The target is the bacterial DNA polymerase beta subunit: MGTYKEVAIEMTTLSTNTISTASPLDIQRIVEICRHYGVAMVGLFGSQARGTANAQSDIDLLVRFAAPTSLLKAIALEQELETALGRHVDLLTEAALNPYLRANIISDLRVLYEAI

The starting binder is a nanobody, numbered sequentially along its chain: EVQLVESGGGVVQPGGSLRLSCVASRIGYRLDNVAWYRQTPGNQRDWLATIFRSLPDAYADSVKGRFTVSRDNAKNTVYLQMNSLRPEDTALYYCRDLNDGYWGQGTLVTVSS

Structure prediction before any mutation:
């Protein structure tokens, strides 16, 4: 009869360890994909940047392209990021920000990569 | 304002190692997000790596596996460990604070016989 409780504890421990091993945000992959798309700056904002994110939180990214870039290319970048990360990505471009929203995003921005 | 200060550059033979350091000029200026760059004459500064206080590091393909960023929060210092150095690693090396965009003046690394 004690064997059943020990198995349940082990299953709970495995579940807890699985939750505790949930991947941190894959910064290396974000930067690699963004560089391939000609991004000059990528920064993290929102709950991920503030440290309030959980495993279900969206990934909020602000990008600046090195050259004028079509909406289609920006959508392709967002989709590739979502595929690579396995999570929903909200991709914003600096060109699309209104001045009020820009001020709020910039104050929380954690720049991951910037080309010179 | 704030200026970053790099140190640890020098002359080393191919295959050698160096460790660069990055500190802030102002006491109390916390280094959180720091990136390393290098520059050869006639070229733009190339990004090498970024270190964060609470996010995983990131590296350029050209240095991945040979260079490692690290930090000592007690000393408020960021490091770039460079191993298996090659002649093409010869450059002026800069650290940059990504929060506010401050730069250092650079430290020279020369890899030659």
């Amino acid at each position: 009869m004690g064997t059943y409780k020990e198995v349940a504890i082990e299953m709970t421990t495995l579940s807890t360890n699985t939750i505790s091993t949930a991947s941190p945000l894959d910064i290396q992959r974000i930067v690699e994909i963004c560089r391939h798309y000609g991004v000059a700056m990528v920064g993290l904002f929102g709950s991920q940047a503030r440290g309030t994110a959980n495993a279900q939180s969206d990934i909020d990214l602000l990008v600046r392209f090195a050259a004028p870039t079509s909406l289609l290319k920006a959508i392709a970048l967002e989709q590739e990021l979502e595929t690579a990360l396995g999570r929903h990505v909200d991709l914003l471009t600096e060109a699309a920000l209104n001045p009020y929203l820009r001020a709020n995003i910039i104050s929380d921005l954690r720049v991951l990569y910037e080309a010179i | 304002e704030v200026q970053l200060v790099e140190s640890g550059g020098g002359v080393v033979q191919p295959g050698g190692s160096l460790r660069l350091s990055c500190v802030a000029s102002r006491i109390g200026y916390r280094l959180d997000n720091v990136a390393w760059y290098r520059q050869t004459p006639g070229n733009q500064r190339d990004w090498l790596a970024t270190i964060f206080r609470s996010l995983p590091d990131a590296y350029a393909d050209s240095v991945k596996g040979r260079f490692t960023v690290s930090r000592d929060n007690a000393k408020n210092t960021v490091y770039l460990q460079m191993n298996s150095l090659r002649p093409e690693d010869t450059a002026l090396y800069y650290c940059r604070d990504l929060n506010d965009g401050y730069w250092g003046q650079g430290t020279l690394v020369t890899v030659s016989s």

Every structure and every effect of a mutation described here is a computed prediction, not a measurement.

What happens when we change the binder's alanine 58 to serine? Computed binding goes down. Ala58, in the CDR2 loop, rests against the target's Ile27 and Gln28, whereas serine keeps only Gln28. The binder also loses hydrogen bonds to target Arg110 and Leu112. A hydroxyl may be unwelcome beside the oily Ile27, and the starting design remains the incumbent.

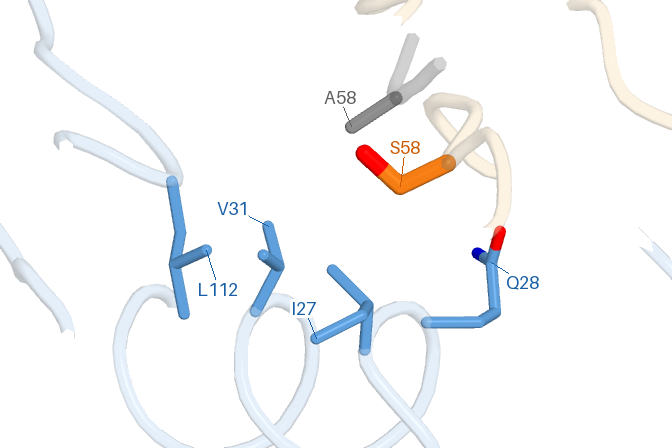
Alanine 58 to serine, with the old side chain gray, the new one orange, and target Ile27, Gln28, Val31 and Leu112 blue. The close-ups each come from a single predicted structure, whose polar contacts are dashed; the text goes by what most predictions agree on, which may be fewer bonds.

What about arginine 96 to glutamine, in CDR3? Computed binding falls sharply. Arg96 forms a salt bridge with the target's Glu114, which a neutral amide cannot reproduce. The variant has no reliable predicted placement, so that explanation is an inference.

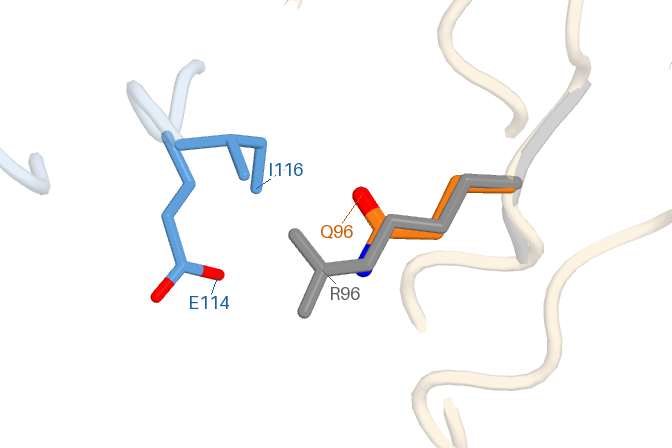
Arginine 96 to glutamine, overlaid on the incumbent's pose near target Glu114 and Ile116.

How does leucine 98 to glutamate fare? It sends computed binding far down. This CDR3 leucine lies against the target's Val111, and glutamate would bring a charge to that nonpolar contact, possibly also repelling target Glu114.

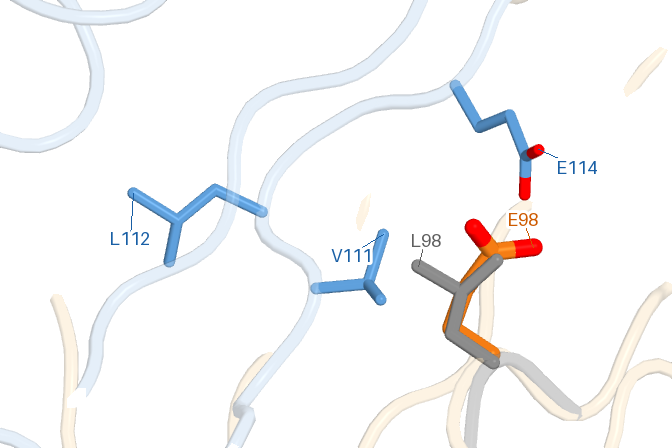
Leucine 98 to glutamate, overlaid on the incumbent's pose near target Val111, Leu112 and Glu114.

And if we change arginine 96 to threonine? Again computed binding drops steeply. Threonine is short and uncharged, so it presumably lacks both the reach and the attraction that pair arginine with the target's Glu114.

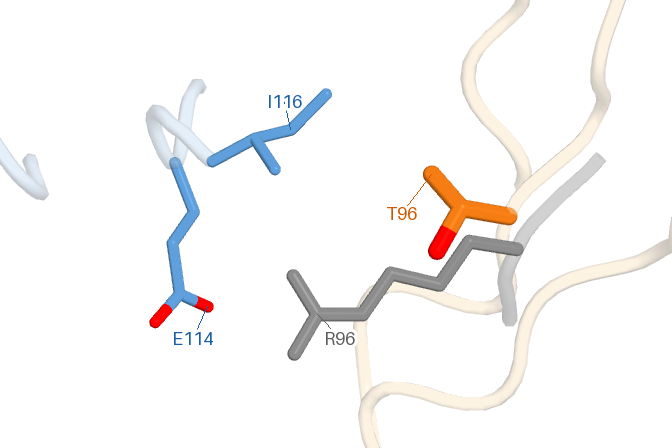
Arginine 96 to threonine, beside target Glu114 and Ile116.

What comes of combining phenylalanine 52 to asparagine, aspartate 57 to threonine and alanine 58 to aspartate? Computed binding goes down a long way. Within CDR2, Phe52 covers the target's Ile27 and Leu112, Ala58 also meets Ile27, and Asp57 only grazes target Gln28. Polar replacements probably suit this hydrophobic patch poorly, though the trial cannot apportion blame.

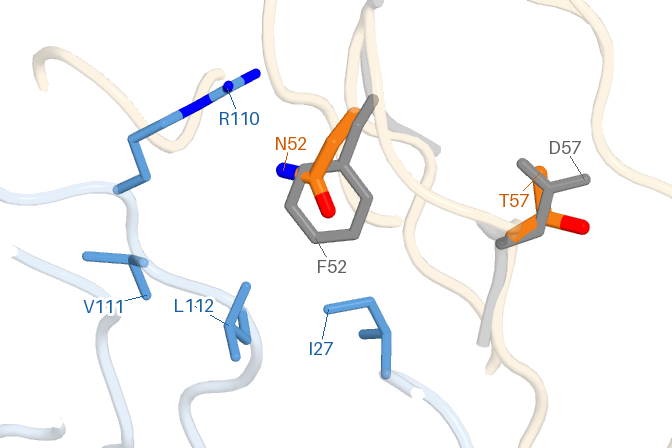
Phenylalanine 52 to asparagine and aspartate 57 to threonine, overlaid on the incumbent's pose near target Ile27, Arg110 and Leu112.

Where does serine 54 to tyrosine take us? To much lower computed binding. This small CDR2 residue hydrogen-bonds to the target's Arg110. Tyrosine has a hydroxyl too, but carries it beyond a large ring, probably too far out to make the same bond.

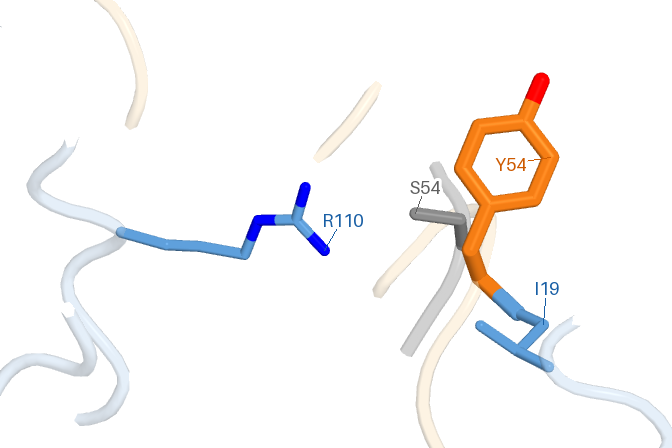
Serine 54 to tyrosine, with target Ile19 and Arg110.

What would you expect from arginine 53 to tryptophan? Computed binding plunges. Arg53, in CDR2, merely brushes the target's Arg110, so its contacts do not explain a loss this large.

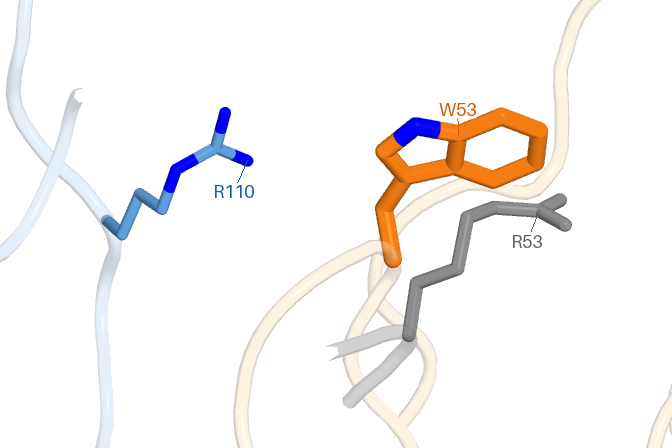
Arginine 53 to tryptophan, beside target Arg110.

Suppose we change asparagine 33 to tyrosine, leucine 55 to methionine and leucine 98 to valine? Computed binding is far lower. Asn33, in CDR1, hydrogen-bonds to the target's Arg110, while Leu55 leans on target Ile27 and Arg110, and Leu98 on target Val111. Reshaping any of these contacts could be responsible.

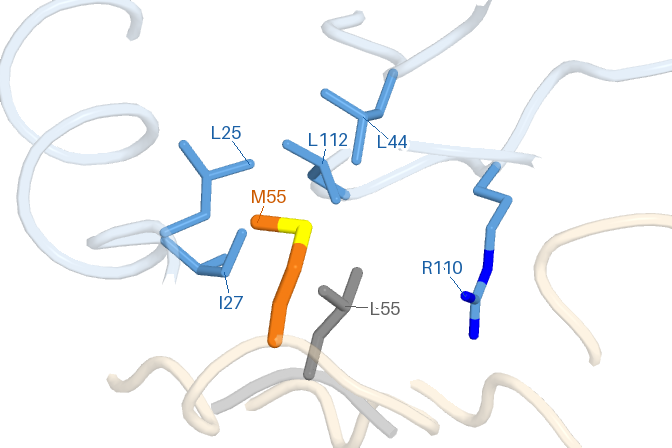
Leucine 55 to methionine, overlaid on the incumbent's pose among target Ile27, Leu44, Arg110 and Leu112.

What does phenylalanine 52 to methionine do? It lowers computed binding greatly. Methionine is nonpolar, like the ring it replaces against the target's Ile27 and Leu112, but it is unbranched and flexible. Hydrophobicity alone is apparently insufficient here, and shape may matter as well.

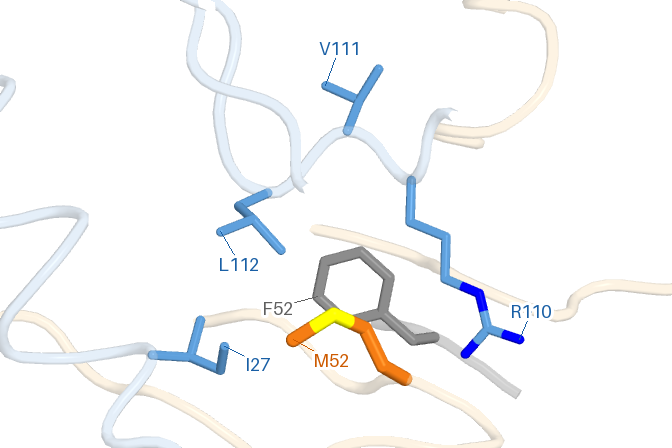
Phenylalanine 52 to methionine, with target Ile27, Arg110, Val111 and Leu112.

How about arginine 96 to glutamate? Computed binding falls heavily. The mutation would set a negative charge opposite the target's Glu114, where the salt bridge was. Together with the glutamine and threonine trials, this suggests that the charge pair is an anchor.

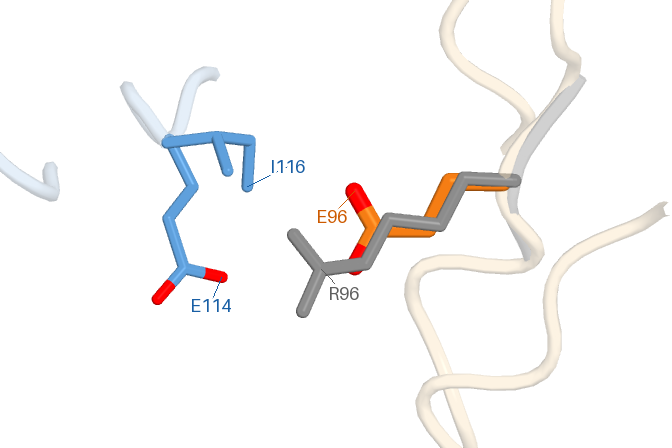
Arginine 96 to glutamate, overlaid on the incumbent's pose near target Glu114 and Ile116.

Which way does asparagine 33 to tryptophan move things? Computed binding goes far down. A compact amide that hydrogen-bonds to the target's Arg110 gives way to the largest side chain, which may simply not fit.

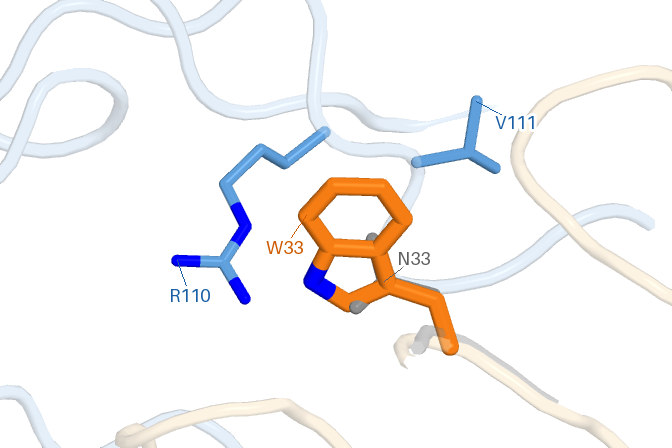
Asparagine 33 to tryptophan, overlaid on the incumbent's pose near target Arg110 and Val111.

And asparagine 33 to lysine? This also brings a large drop in computed binding. Asparagine can accept a hydrogen bond from the target's Arg110. Charged lysine cannot, and the two positive groups would probably repel each other.

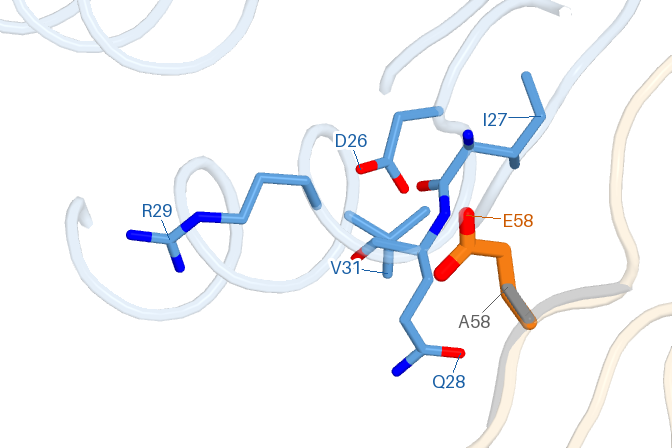
Asparagine 33 to lysine, overlaid on the incumbent's pose near target Leu109, Arg110, Val111 and Leu112.

What follows from arginine 53 to isoleucine, alanine 58 to glutamate and glycine 101 to glutamine? Computed binding sinks steeply. Binder Arg53 hardly reaches the target, and Gly101, in CDR3, has no consistent contact. A long, charged residue at 58, beside target Ile27 and Gln28, is a plausible cause, but it is not tested alone.

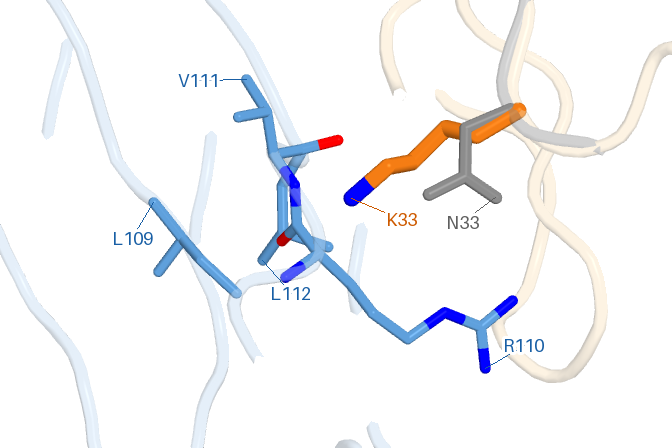
Alanine 58 to glutamate, overlaid on the incumbent's pose near target Ile27, Gln28 and Val31.

What if we combine alanine 58 to tyrosine, tyrosine 59 to arginine and leucine 98 to histidine? Computed binding goes down sharply. Binder Tyr59 bonds to the target's Gln28 through its backbone, which arginine could in principle still do. Crowding at 58 or altered packing against target Val111 might contribute, but the effects cannot be separated.

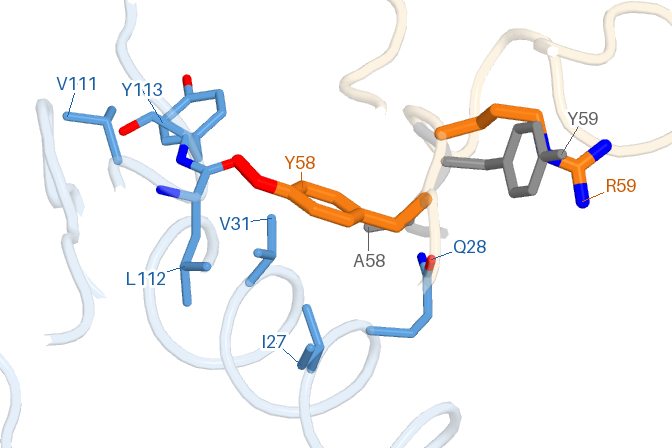
Alanine 58 to tyrosine and tyrosine 59 to arginine, with target Ile27, Gln28, Val31 and Tyr113.

How does the binder respond to threonine 50 to glycine? Its computed binding drops a great deal. Thr50, in CDR2, hydrogen-bonds to the backbone of target Leu112. Glycine removes the hydroxyl and makes the chain more flexible, and either could account for the loss.

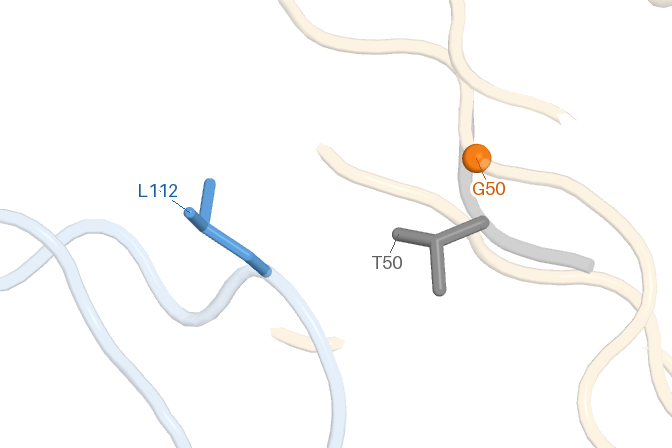
Threonine 50 to glycine, beside target Leu112.

What of asparagine 33 to tyrosine, threonine 50 to leucine and arginine 96 to lysine together? Computed binding is much lower, and the starting design is still the incumbent. The original residues make polar links to the target's Arg110, Leu112 and Glu114, respectively. Lysine keeps the positive charge, but in this company we cannot tell whether it could stand in for arginine.

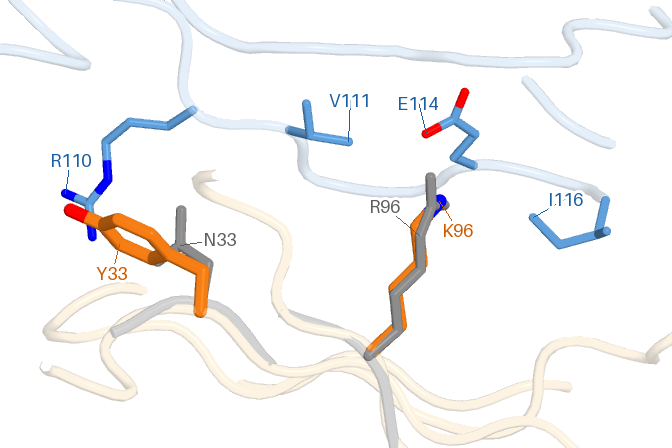
Asparagine 33 to tyrosine and arginine 96 to lysine, overlaid on the incumbent's pose near target Arg110 and Glu114.

What happens with phenylalanine 52 to isoleucine? Computed binding goes up sharply, and this variant becomes the incumbent. Isoleucine keeps the contact with target Leu112 and meets Arg110 in place of Ile27. Around it, binder Thr50 settles against Leu112, the backbone of binder Arg53 bonds to Arg110, and binder Asn33 moves its hydrogen bond from Arg110 to the backbone of target Val111. Binder Ala58 loses touch with target Gln28. A compact, branched side chain may seat the loop on this target strand better than a ring or a flexible methionine does.

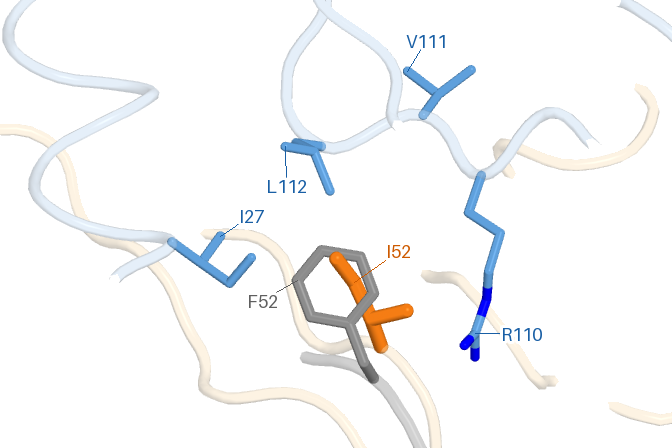
Phenylalanine 52 to isoleucine, with target Ile27, Arg110, Val111 and Leu112.

With Ile52 in place, what does leucine 98 to tyrosine do? Computed binding rises, and the mutation is carried forward. Tyrosine still touches the target's Val111, but also spreads over Tyr113 and Glu114 and hydrogen-bonds to the latter's backbone. Binder Pro56 gains a contact with target Pro24. A broad ring with a polar tip seems well suited to a strand offering both side chains and exposed backbone.

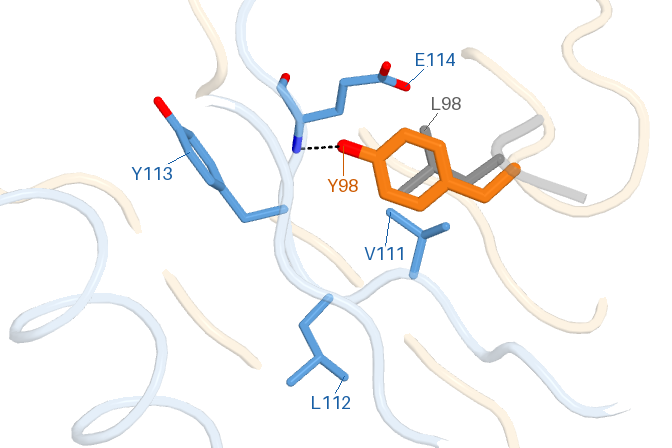
Leucine 98 to tyrosine, with target Val111, Leu112, Tyr113 and Glu114.

What comes of asparagine 33 to aspartate, isoleucine 52 to leucine and aspartate 57 to serine? Computed binding goes up, and all three join the incumbent. Asp33 trades the bond to the target's Val111 backbone for a salt bridge with Arg110. Leu52 reaches target Ile27 while keeping Leu112, position 57 remains at the fringe, and binder Pro56 parts from target Pro24. Both the charge pair and the added packing could help, but neither is isolated.

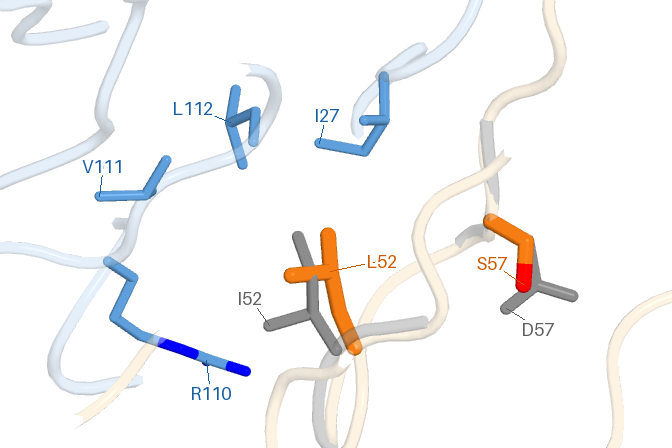
Isoleucine 52 to leucine and aspartate 57 to serine, with target Ile27, Arg110, Val111 and Leu112.

The best design overall carries Asp33, Leu52, Ser57 and Tyr98, with a confidently predicted interface and computed binding far above the start: EVQLVESGGGVVQPGGSLRLSCVASRIGYRLDDVAWYRQTPGNQRDWLATILRSLPSAYADSVKGRFTVSRDNAKNTVYLQMNSLRPEDTALYYCRDYNDGYWGQGTLVTVSS

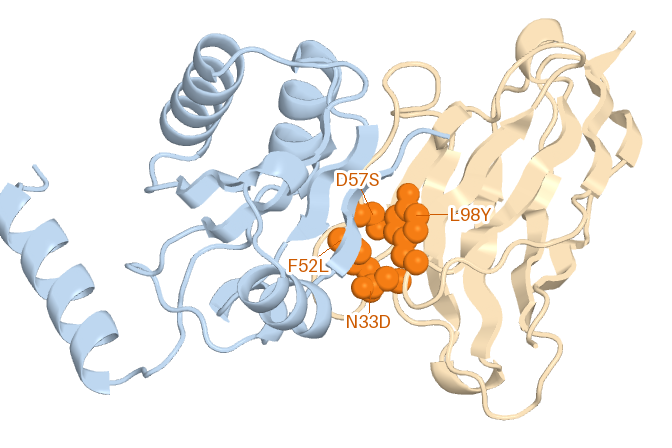
The whole final complex, with the target pale blue, the binder pale orange, and side chains that differ from the start as orange spheres.

So what does this target want from a binder? Along its strand from Arg110 to Glu114, the predictions favor complementary charges at the ends and close packing between. On the binder, that means arginine at 96 facing Glu114, tyrosine at 98 across Val111 and Tyr113, threonine at 50 bonding to the Leu112 backbone, and a branched aliphatic residue at 52. Aspartate at 33 appears to suit Arg110, although it is tested only in combination.

The target's helix from Ile27 to Arg35 is met by the binder's small Ala58, Pro56, the Tyr59 backbone, the Trp47 ring, and Lys64, which pairs with target Glu32. Binder Tyr37, Arg45 and Trp103 gather around target Ile116, though no trial probes the framework contacts.

The predictions disfavor removing the positive charge at binder position 96, bulk or positive charge at 33, glycine at 50, methionine at 52, large rings at 53 or 54, and an acid at 98. At 58, even the modest step from alanine to serine lowers computed binding.